Engineer: The target is a DUF7848 domain-containing protein from Streptomycetaceae: MSTRAIYRHVVHTIRHAPEGGITYEAFCVTGGCGAESGPHPEQEAAQDWALRHTGRTGHDLFRRVFTDHAEVTRAE

The starting antibody Fv is: VH: QVHLVQSGSELKKPGASVKVSCKASGYTFTDYVFKWVRQAPGQGLEWMGWINADTGETAYAQGFTGRFVFSLDTSVDTAFLEISSLKTEDTGIYYCATHKDYRRLREPPSVYDRAVWGRGTLVTVSS VL: QSVLTQPPSASGTPGQSVNISCSGSSSNIGENLVYWYQQLPGTAPKLLIYRNNERRSGVPDRFSGSKSDTSASLAISGLRSEDEADYYCATFGDDSPVFLFGGGTKLTVL

In silico complex, binder last:
Amino acid sequence: MSTRAIYRHVVHTIRHAPEGGITYEAFCVTGGCGAESGPHPEQEAAQDWALRHTGRTGHDLFRRVFTDHAEVTRAE
Amino acid sequence: QVHLVQSGSELKKPGASVKVSCKASGYTFTDYVFKWVRQAPGQGLEWMGWINADTGETAYAQGFTGRFVFSLDTSVDTAFLEISSLKTEDTGIYYCATHKDYRRLREPPSVYDRAVWGRGTLVTVSS
Amino acid sequence: QSVLTQPPSASGTPGQSVNISCSGSSSNIGENLVYWYQQLPGTAPKLLIYRNNERRSGVPDRFSGSKSDTSASLAISGLRSEDEADYYCATFGDDSPVFLFGGGTKLTVL
């Protein structure tokens, strides 16, 4: 009477999509400062911003964010 | 969503004190940083500093390190600005504004696109 | 005097475009993100632009921001009478812990 549906499992891969690059950001998390580097295409630029911010302000704790794109491809 | 309600207008004489309140409603009060901004009559905006609602940590901008005190009462979800030894040049509108504390965020911060401002409290200091 | 310098006034007619400049230094505008606030008469400031050129949700696309190493600009196209307000640029300065406002620009729509 009822039949169980059969679903085919399709293998996929996920990888960094190099076309988008990587975006690097640093956020000062001292109390209520709120300063941030903004997006940079190179990690050193965001890091240098944070180091200079520390030199100016004495604030020494940062949240770092790394953003990229991923591409999913069927393995067929 | 945070919503800020500031206390009403104040008329004071020089030498008195005033305490402006900024009551928050919404989610968790201690997740937020409260900032204070002064605007003298016909003048621009002056950033005064901030207080962290979780830690009580404060920072005061240059020129606001003496007679200006930020404080909190977490039992009523309220931030305060107290100004002592009032002078006529203290006349102006005092705004509170808030944003989420970066240390509390699980996702990348979007602090300024979600910042909330109170409507301001007019403080008039006149002889 | 503000560290961030804005013209004290600007004007235009409905339908025109206007630019409001904000002059600073490489250590403030060059190093840090720029923000723009609109203050309608009798109201609190409202964030328009953050991170140099990103509009806050609900802000019309006729408002746009840009910056160079020492200056920033707010562009308003298709001026409307409701755009009559004070406009402030803001960024972070050299001194800890300082958020800086520009002196403000009063925009009149004639």

Where do they meet?

Analyst: The site spans the target's strand and loop from Glu25 to Gly38, a helix carrying Trp49, Arg52, Arg56 and Thr57, and nearby His59 and Arg63. Binder residues are marked HC or LC and numbered sequentially along each chain; unmarked residues are the target's. All structures and outcomes here are computed, not measured. Each candidate is compared with the reference, the best design so far.

Engineer: What about LC Phe92Leu with LC Asp94Glu?

Analyst: LC Phe92 rests on Cys33, Gly34 and Ala35, while LC Asp94 grazes Arg56. The candidate is predicted to bind worse. Its placement is uncertain, though leucine may cover that loop less well than a flat ring.

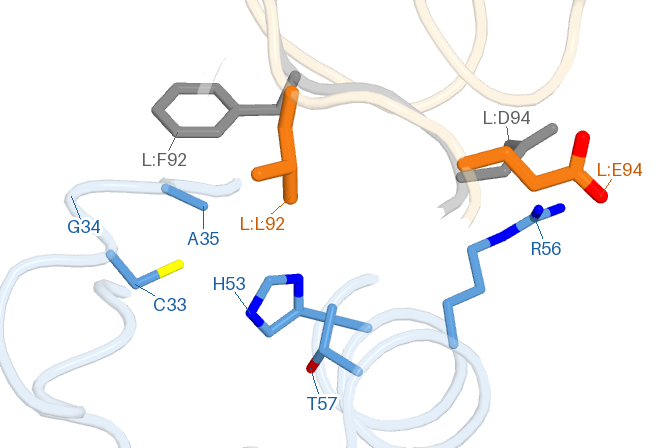
LC Phe92Leu and LC Asp94Glu near Cys33 to Ala35 and Arg56, with old side chains gray, new ones orange and target residues blue. The close-ups each come from a single predicted structure, whose polar contacts are dashed; the text goes by what most predictions agree on, which may be fewer bonds.

Engineer: And HC Asn52Leu, HC Arg103Asp and LC Gly93Asp?

Analyst: HC Arg103 lies against Val29 and hydrogen-bonds to its backbone. HC Asn52 brushes Gly31, and LC Gly93 brushes Arg56. The predicted effect is negative. No reliable structure emerges, but aspartate lacks arginine's reach and hydrogen-bond donors.

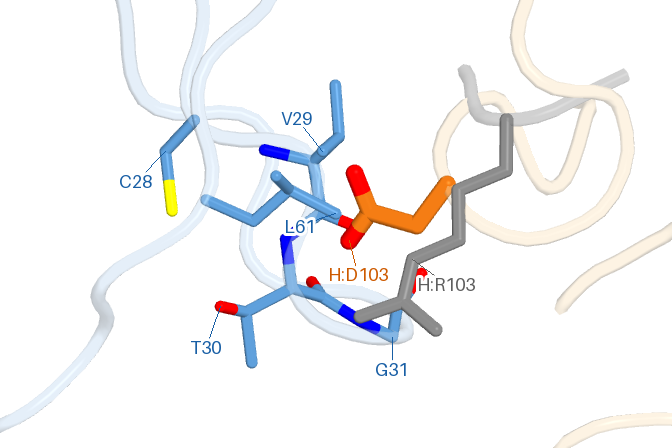
HC Arg103Asp overlaid on the reference pose, near Val29 and Leu61.

Engineer: Suppose we combine HC Asn52His, HC Asp101Thr and LC Arg51Met.

Analyst: Both HC residues skim Gly31, and LC Arg51 forms salt bridges with Glu25 and Glu36. Predicted binding is sharply reduced. The complex is poorly defined; losing the positive charge beside two glutamates is a plausible cause.

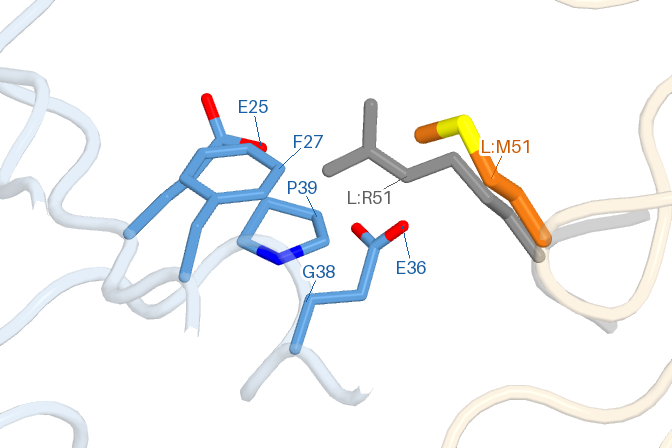
LC Arg51Met overlaid on the reference pose, near Glu25 and Glu36.

Engineer: How do HC Tyr112Arg, LC Phe92Tyr and LC Pro97Lys fare?

Analyst: HC Tyr112 lightly touches Cys33 and Gly34, LC Phe92 covers that same loop, and LC Pro97 has no lasting contact. Together the substitutions are predicted to impair binding. Without a dependable structure, the cause stays open.

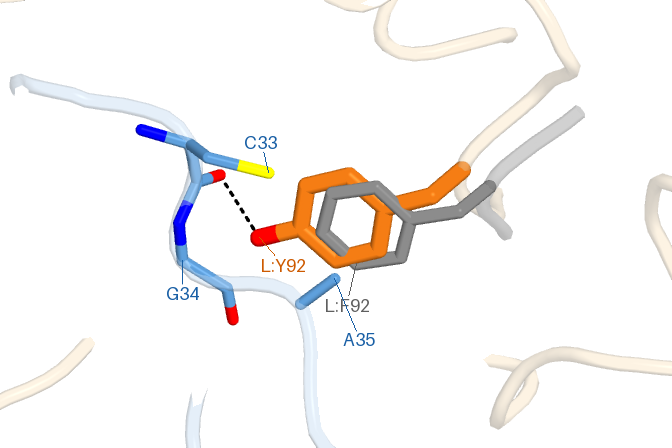
LC Phe92Tyr beside Cys33, Gly34 and Ala35.

Engineer: What happens with HC Val33Pro, HC Pro109Gly and LC Ser96Tyr?

Analyst: HC Val33 sits on Gly32 and HC Pro109 on Phe27, while LC Ser96 has no stable partner. The set is predicted to be deleterious. The binding mode is unresolved, but moving prolines in or out could disturb both HC loops.

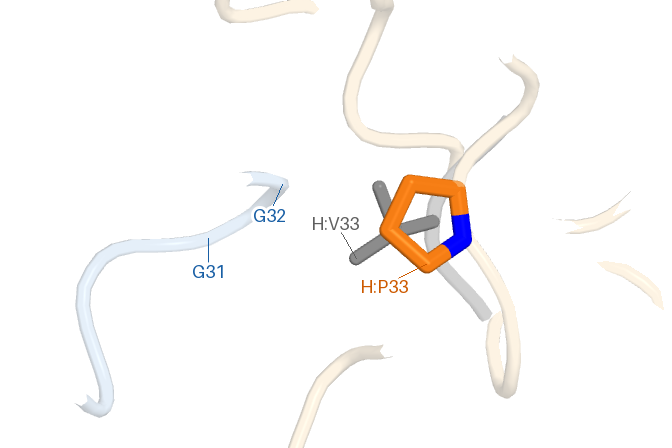
HC Val33Pro beside Gly31 and Gly32.

Engineer: Take LC Asp95Gly, LC Ser96Pro and LC Pro97Thr.

Analyst: None of these CDR-L3 residues holds a steady contact. The candidate is predicted to bind better and becomes the reference. LC Gly95 makes a backbone-to-backbone hydrogen bond with Arg56, and the LC Pro96 backbone bonds to His59; LC Thr97 stays free. HC Arg114 gains a salt bridge to Glu36, while LC Asn32 loses its bond to Trp49. Flexible glycine beside rigid proline probably reshapes the loop to meet the helix end.

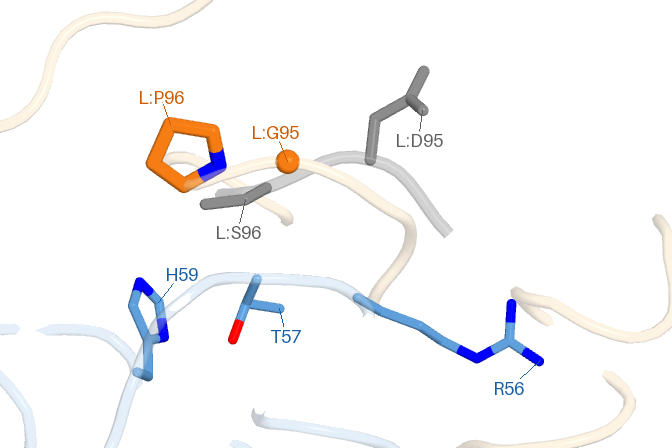
LC Asp95Gly and LC Ser96Pro near Arg56, Thr57 and His59.

Engineer: From there, what of HC Arg103Asn, LC Leu33Ile and LC Tyr35Met?

Analyst: HC Arg103 now leans on Val29 and Leu61, LC Leu33 on Glu36 and Gly38, and LC Tyr35 just reaches Glu36. The predicted effect is strongly negative. No clear arrangement results, though shortening one side chain and rebranching another may spoil the packing.

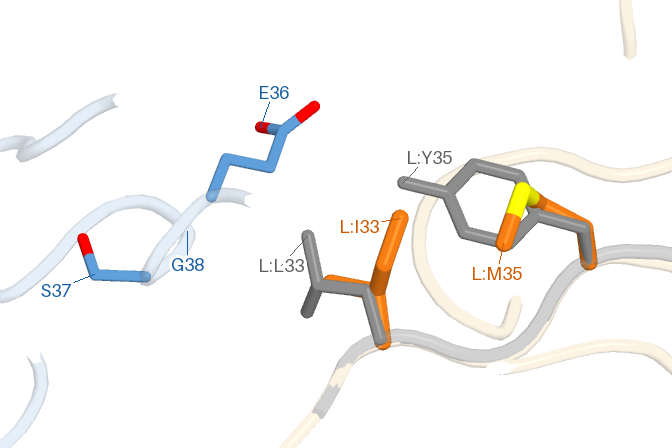
LC Leu33Ile and LC Tyr35Met overlaid on the reference pose, along Glu36 to Gly38.

Engineer: And HC Tyr102Asn, LC Phe92Trp and LC Gly95Asp?

Analyst: HC Tyr102 contacts Phe27, Val29 and Gly34, and its backbone bonds to Arg63. LC Phe92 covers Cys33 to Ala35, and LC Gly95 bonds to Arg56. Predicted binding is reduced. The asparagine trades Val29 and Arg63 for bonds to the Cys28 and Ala35 backbones, and tryptophan keeps the old contacts. LC Asp95 loses the Arg56 bond, suggesting that this turn favors glycine.

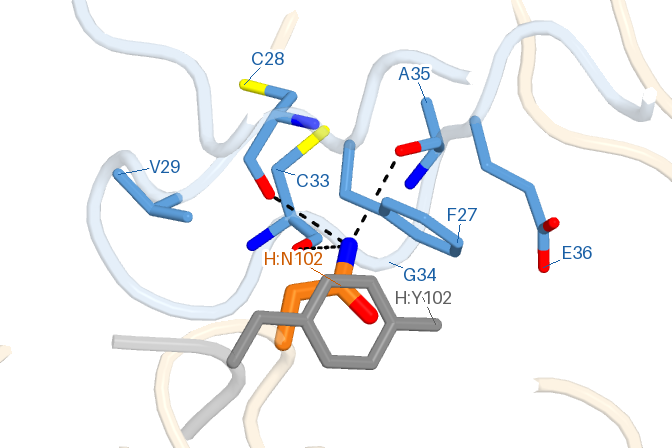
HC Tyr102Asn among Phe27, Cys28, Val29, Gly34 and Ala35.

Engineer: Consider HC Val33Pro with HC Glu57Ile and LC Tyr35Arg.

Analyst: HC Val33 rests on Gly32; the other two graze Gly31 and Glu36, respectively. This candidate is predicted to bind much worse, and its position is uncertain. Proline may distort CDR-H1, but neither candidate carrying it isolates that effect.

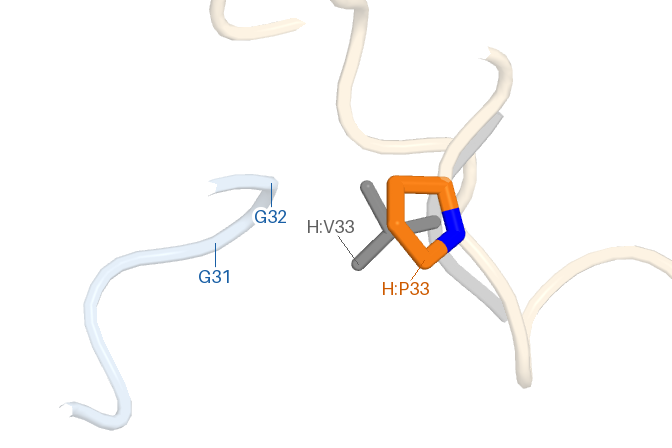
HC Val33Pro next to Gly31 and Gly32.

Engineer: What do HC Tyr102Arg and LC Asp94Phe do?

Analyst: HC Tyr102 touches Phe27, Val29, Gly34 and Arg63, and LC Asp94 now forms a salt bridge with Arg56. The pair is predicted to impair binding. The arginine keeps the packing, bonds to the Gly34 and Ala35 backbones and pairs with Glu36, while phenylalanine lies against Arg56. LC Asn32 regains Trp49, but the HC Asn52 bond to Gly31 and the HC Arg114 bridge disappear. Those losses and the broken Arg56 bridge may outweigh the gains.

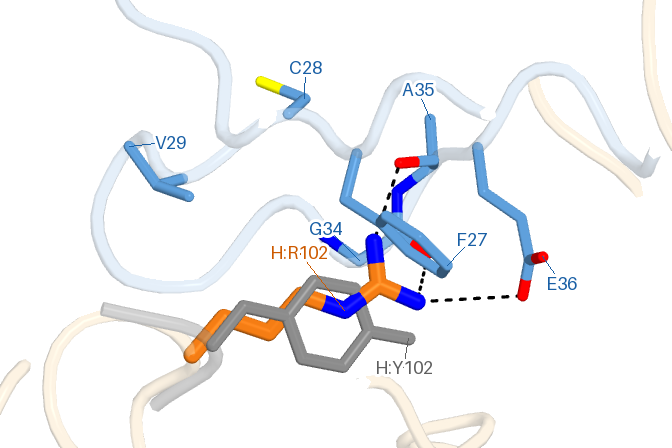
HC Tyr102Arg near Phe27, Val29, Gly34 and Glu36.

Engineer: How about LC Glu31Gln, LC Asn32Met and LC Phe92Leu?

Analyst: LC Glu31 forms a salt bridge with Arg52, touches Arg56 and bonds through its backbone to Trp49. LC Asn32 brushes Trp49, and LC Phe92 covers Cys33 to Ala35. The combination is predicted to be highly deleterious. No trustworthy complex forms, but removing an acid beside two arginines could be costly.

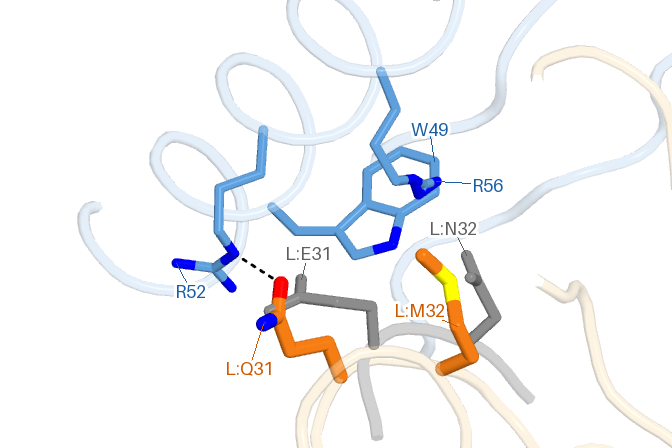
LC Glu31Gln and LC Asn32Met facing Trp49, Arg52 and Arg56.

Engineer: And LC Glu31Asp, LC Asp94Phe and LC Val98Pro?

Analyst: LC Glu31 pairs with Arg52, LC Asp94 with Arg56, and LC Val98 touches Thr57 and His59. Predicted binding is improved, making this the reference. LC Asp31 bridges both arginines, LC Phe94 lies against Arg56, and LC Pro98 meets Cys33 and Thr57. LC Asn32 regains Trp49, while HC Asn52 and HC Arg114 again lose their links. The shorter acid may supply the Arg56 charge partner that phenylalanine removes, although the proline could also contribute.

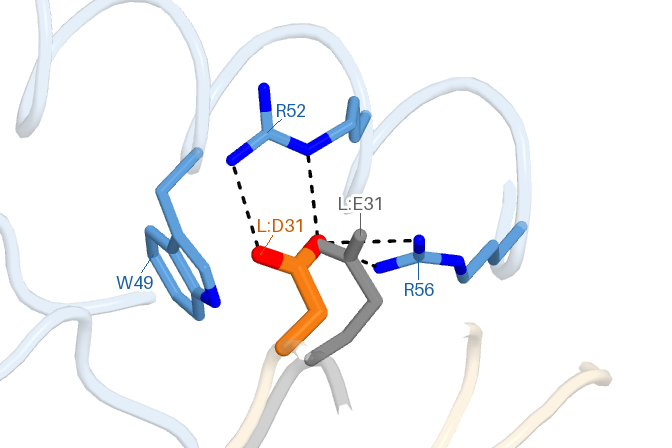
LC Glu31Asp facing Trp49, Arg52 and Arg56.

Engineer: On that background, what about HC Tyr102Arg with HC Tyr112Phe?

Analyst: Here HC Tyr102 only skims Arg63, and HC Tyr112 has no persistent contact. Predicted binding is essentially unchanged, so the reference stays. The arginine reaches Phe27, Val29, Glu36 and the loop backbone, and phenylalanine meets Gly34. The contacts do not explain why no gain follows.

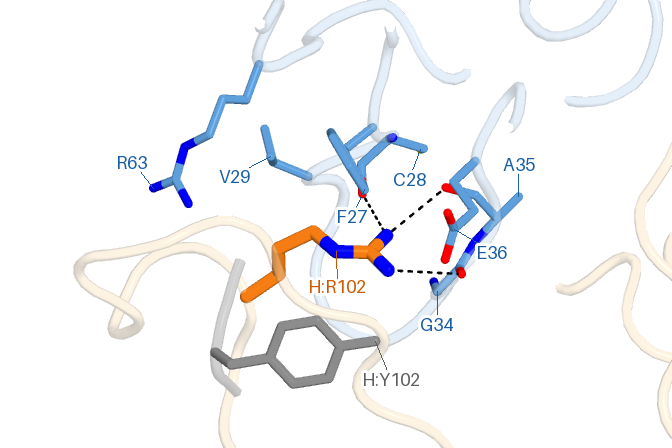
HC Tyr102Arg near Phe27, Val29, Glu36 and Arg63.

Engineer: And HC Tyr102Arg with HC Pro109Tyr?

Analyst: HC Tyr102 starts from that faint Arg63 contact, and HC Pro109 sits on Phe27. The predicted effect is positive, and both substitutions enter the reference. HC Arg102 lies on Phe27 and Val29, its backbone bonding to Arg63 despite their like charges. HC Tyr109 holds no contact, but HC Pro108 takes over Phe27, and HC Tyr112 and HC Asn52 bond to the Cys33 and Gly31 backbones. Since the arginine's other pairings bring no gain, CDR-H3 resettling around position 109 may matter.

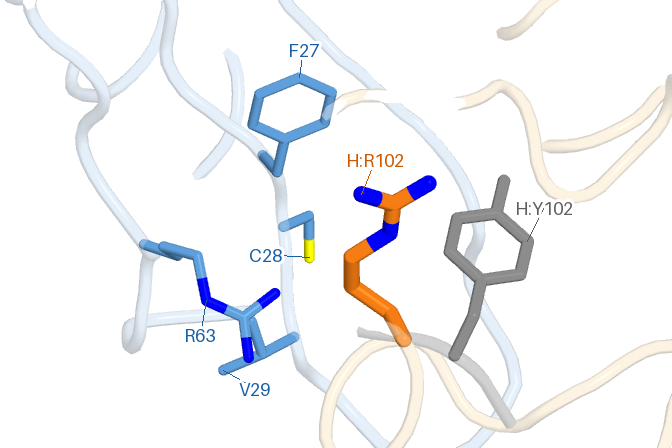
HC Tyr102Arg near Phe27, Val29 and Arg63.

Engineer: What comes of HC Val33Ala, HC Asp113Glu and LC Arg56Lys?

Analyst: HC Val33 rests on Gly32; the others have no steady partner. The set is predicted to be neutral and is not kept. Alanine only grazes Gly31 and Gly32, HC Val111 picks up Gly34, and the two charge-preserving substitutions stay uninvolved. Valine's bulk seems dispensable here.

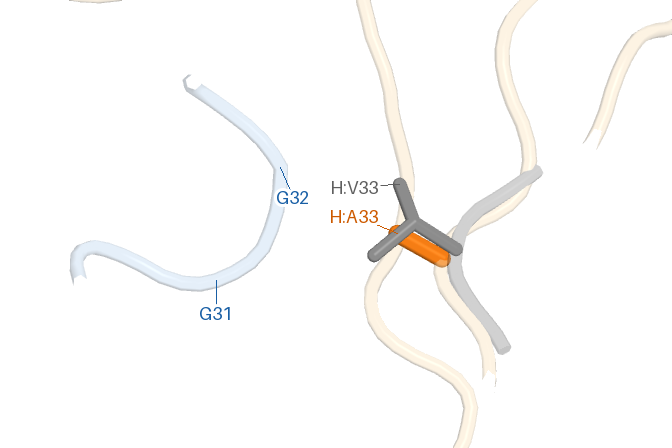
HC Val33Ala beside Gly31 and Gly32.

Engineer: And HC Tyr112Phe, HC Arg114Lys and LC Thr97Ala?

Analyst: Only HC Tyr112 engages the target, bonding to the Cys33 backbone and touching Gly34. Predicted binding stays about the same, as does the reference. Phenylalanine keeps Gly34 but loses the bond. HC Arg102 moves away from Arg63's charge and bonds to the Cys28 and Gly34 backbones, perhaps compensating.

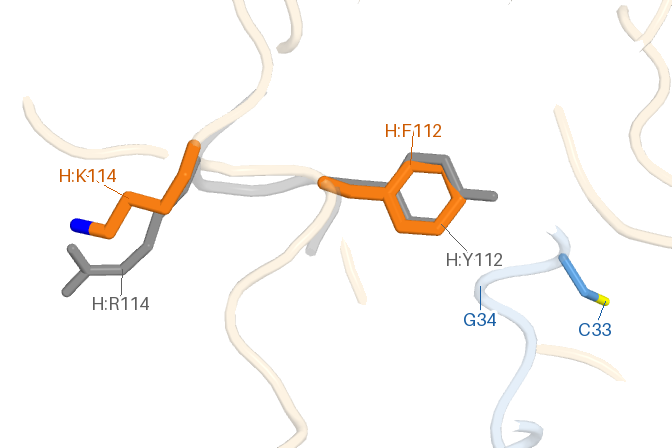
HC Tyr112Phe and HC Arg114Lys, with Cys33 and Gly34.

Engineer: Which design is best overall?

Analyst: The one carrying HC Tyr102Arg and Pro109Tyr, with LC Glu31Asp, Asp94Phe, Asp95Gly, Ser96Pro, Pro97Thr and Val98Pro. It is predicted to bind far better than the start, with a confidently modelled interface: VH: QVHLVQSGSELKKPGASVKVSCKASGYTFTDYVFKWVRQAPGQGLEWMGWINADTGETAYAQGFTGRFVFSLDTSVDTAFLEISSLKTEDTGIYYCATHKDRRRLREPYSVYDRAVWGRGTLVTVSS VL: QSVLTQPPSASGTPGQSVNISCSGSSSNIGDNLVYWYQQLPGTAPKLLIYRNNERRSGVPDRFSGSKSDTSASLAISGLRSEDEADYYCATFGFGPTPFLFGGGTKLTVL

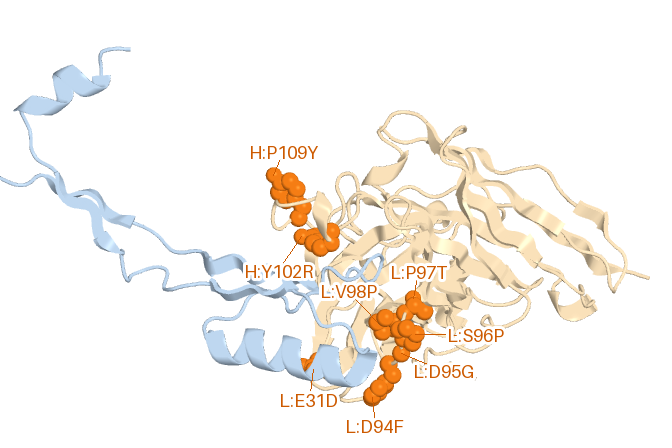
The final complex, with the target pale blue, the binder pale orange and substituted side chains as orange spheres.

Engineer: What does this target want from a binder?

Analyst: The predictions favor an acid at LC 31 facing Arg52 and Arg56, and arginine at LC 51 facing Glu36. The glycine-rich target loop suits aromatic cover from HC Trp50, HC Tyr112 and LC Phe92, with LC Leu33 alongside. Phe27 and Val29 accept packing from HC Arg102, HC Arg103 and HC Pro108. At the helix end, LC Gly95 and LC Pro96 supply backbone bonds, flanked by nonpolar LC Phe94 and LC Pro98.

The predictions discourage neutralizing LC 31 or LC 51, shortening HC Arg103, replacing LC Phe92 or LC Gly95, and putting proline at HC 33. Every candidate combines substitutions, so these single-position lessons remain inferences.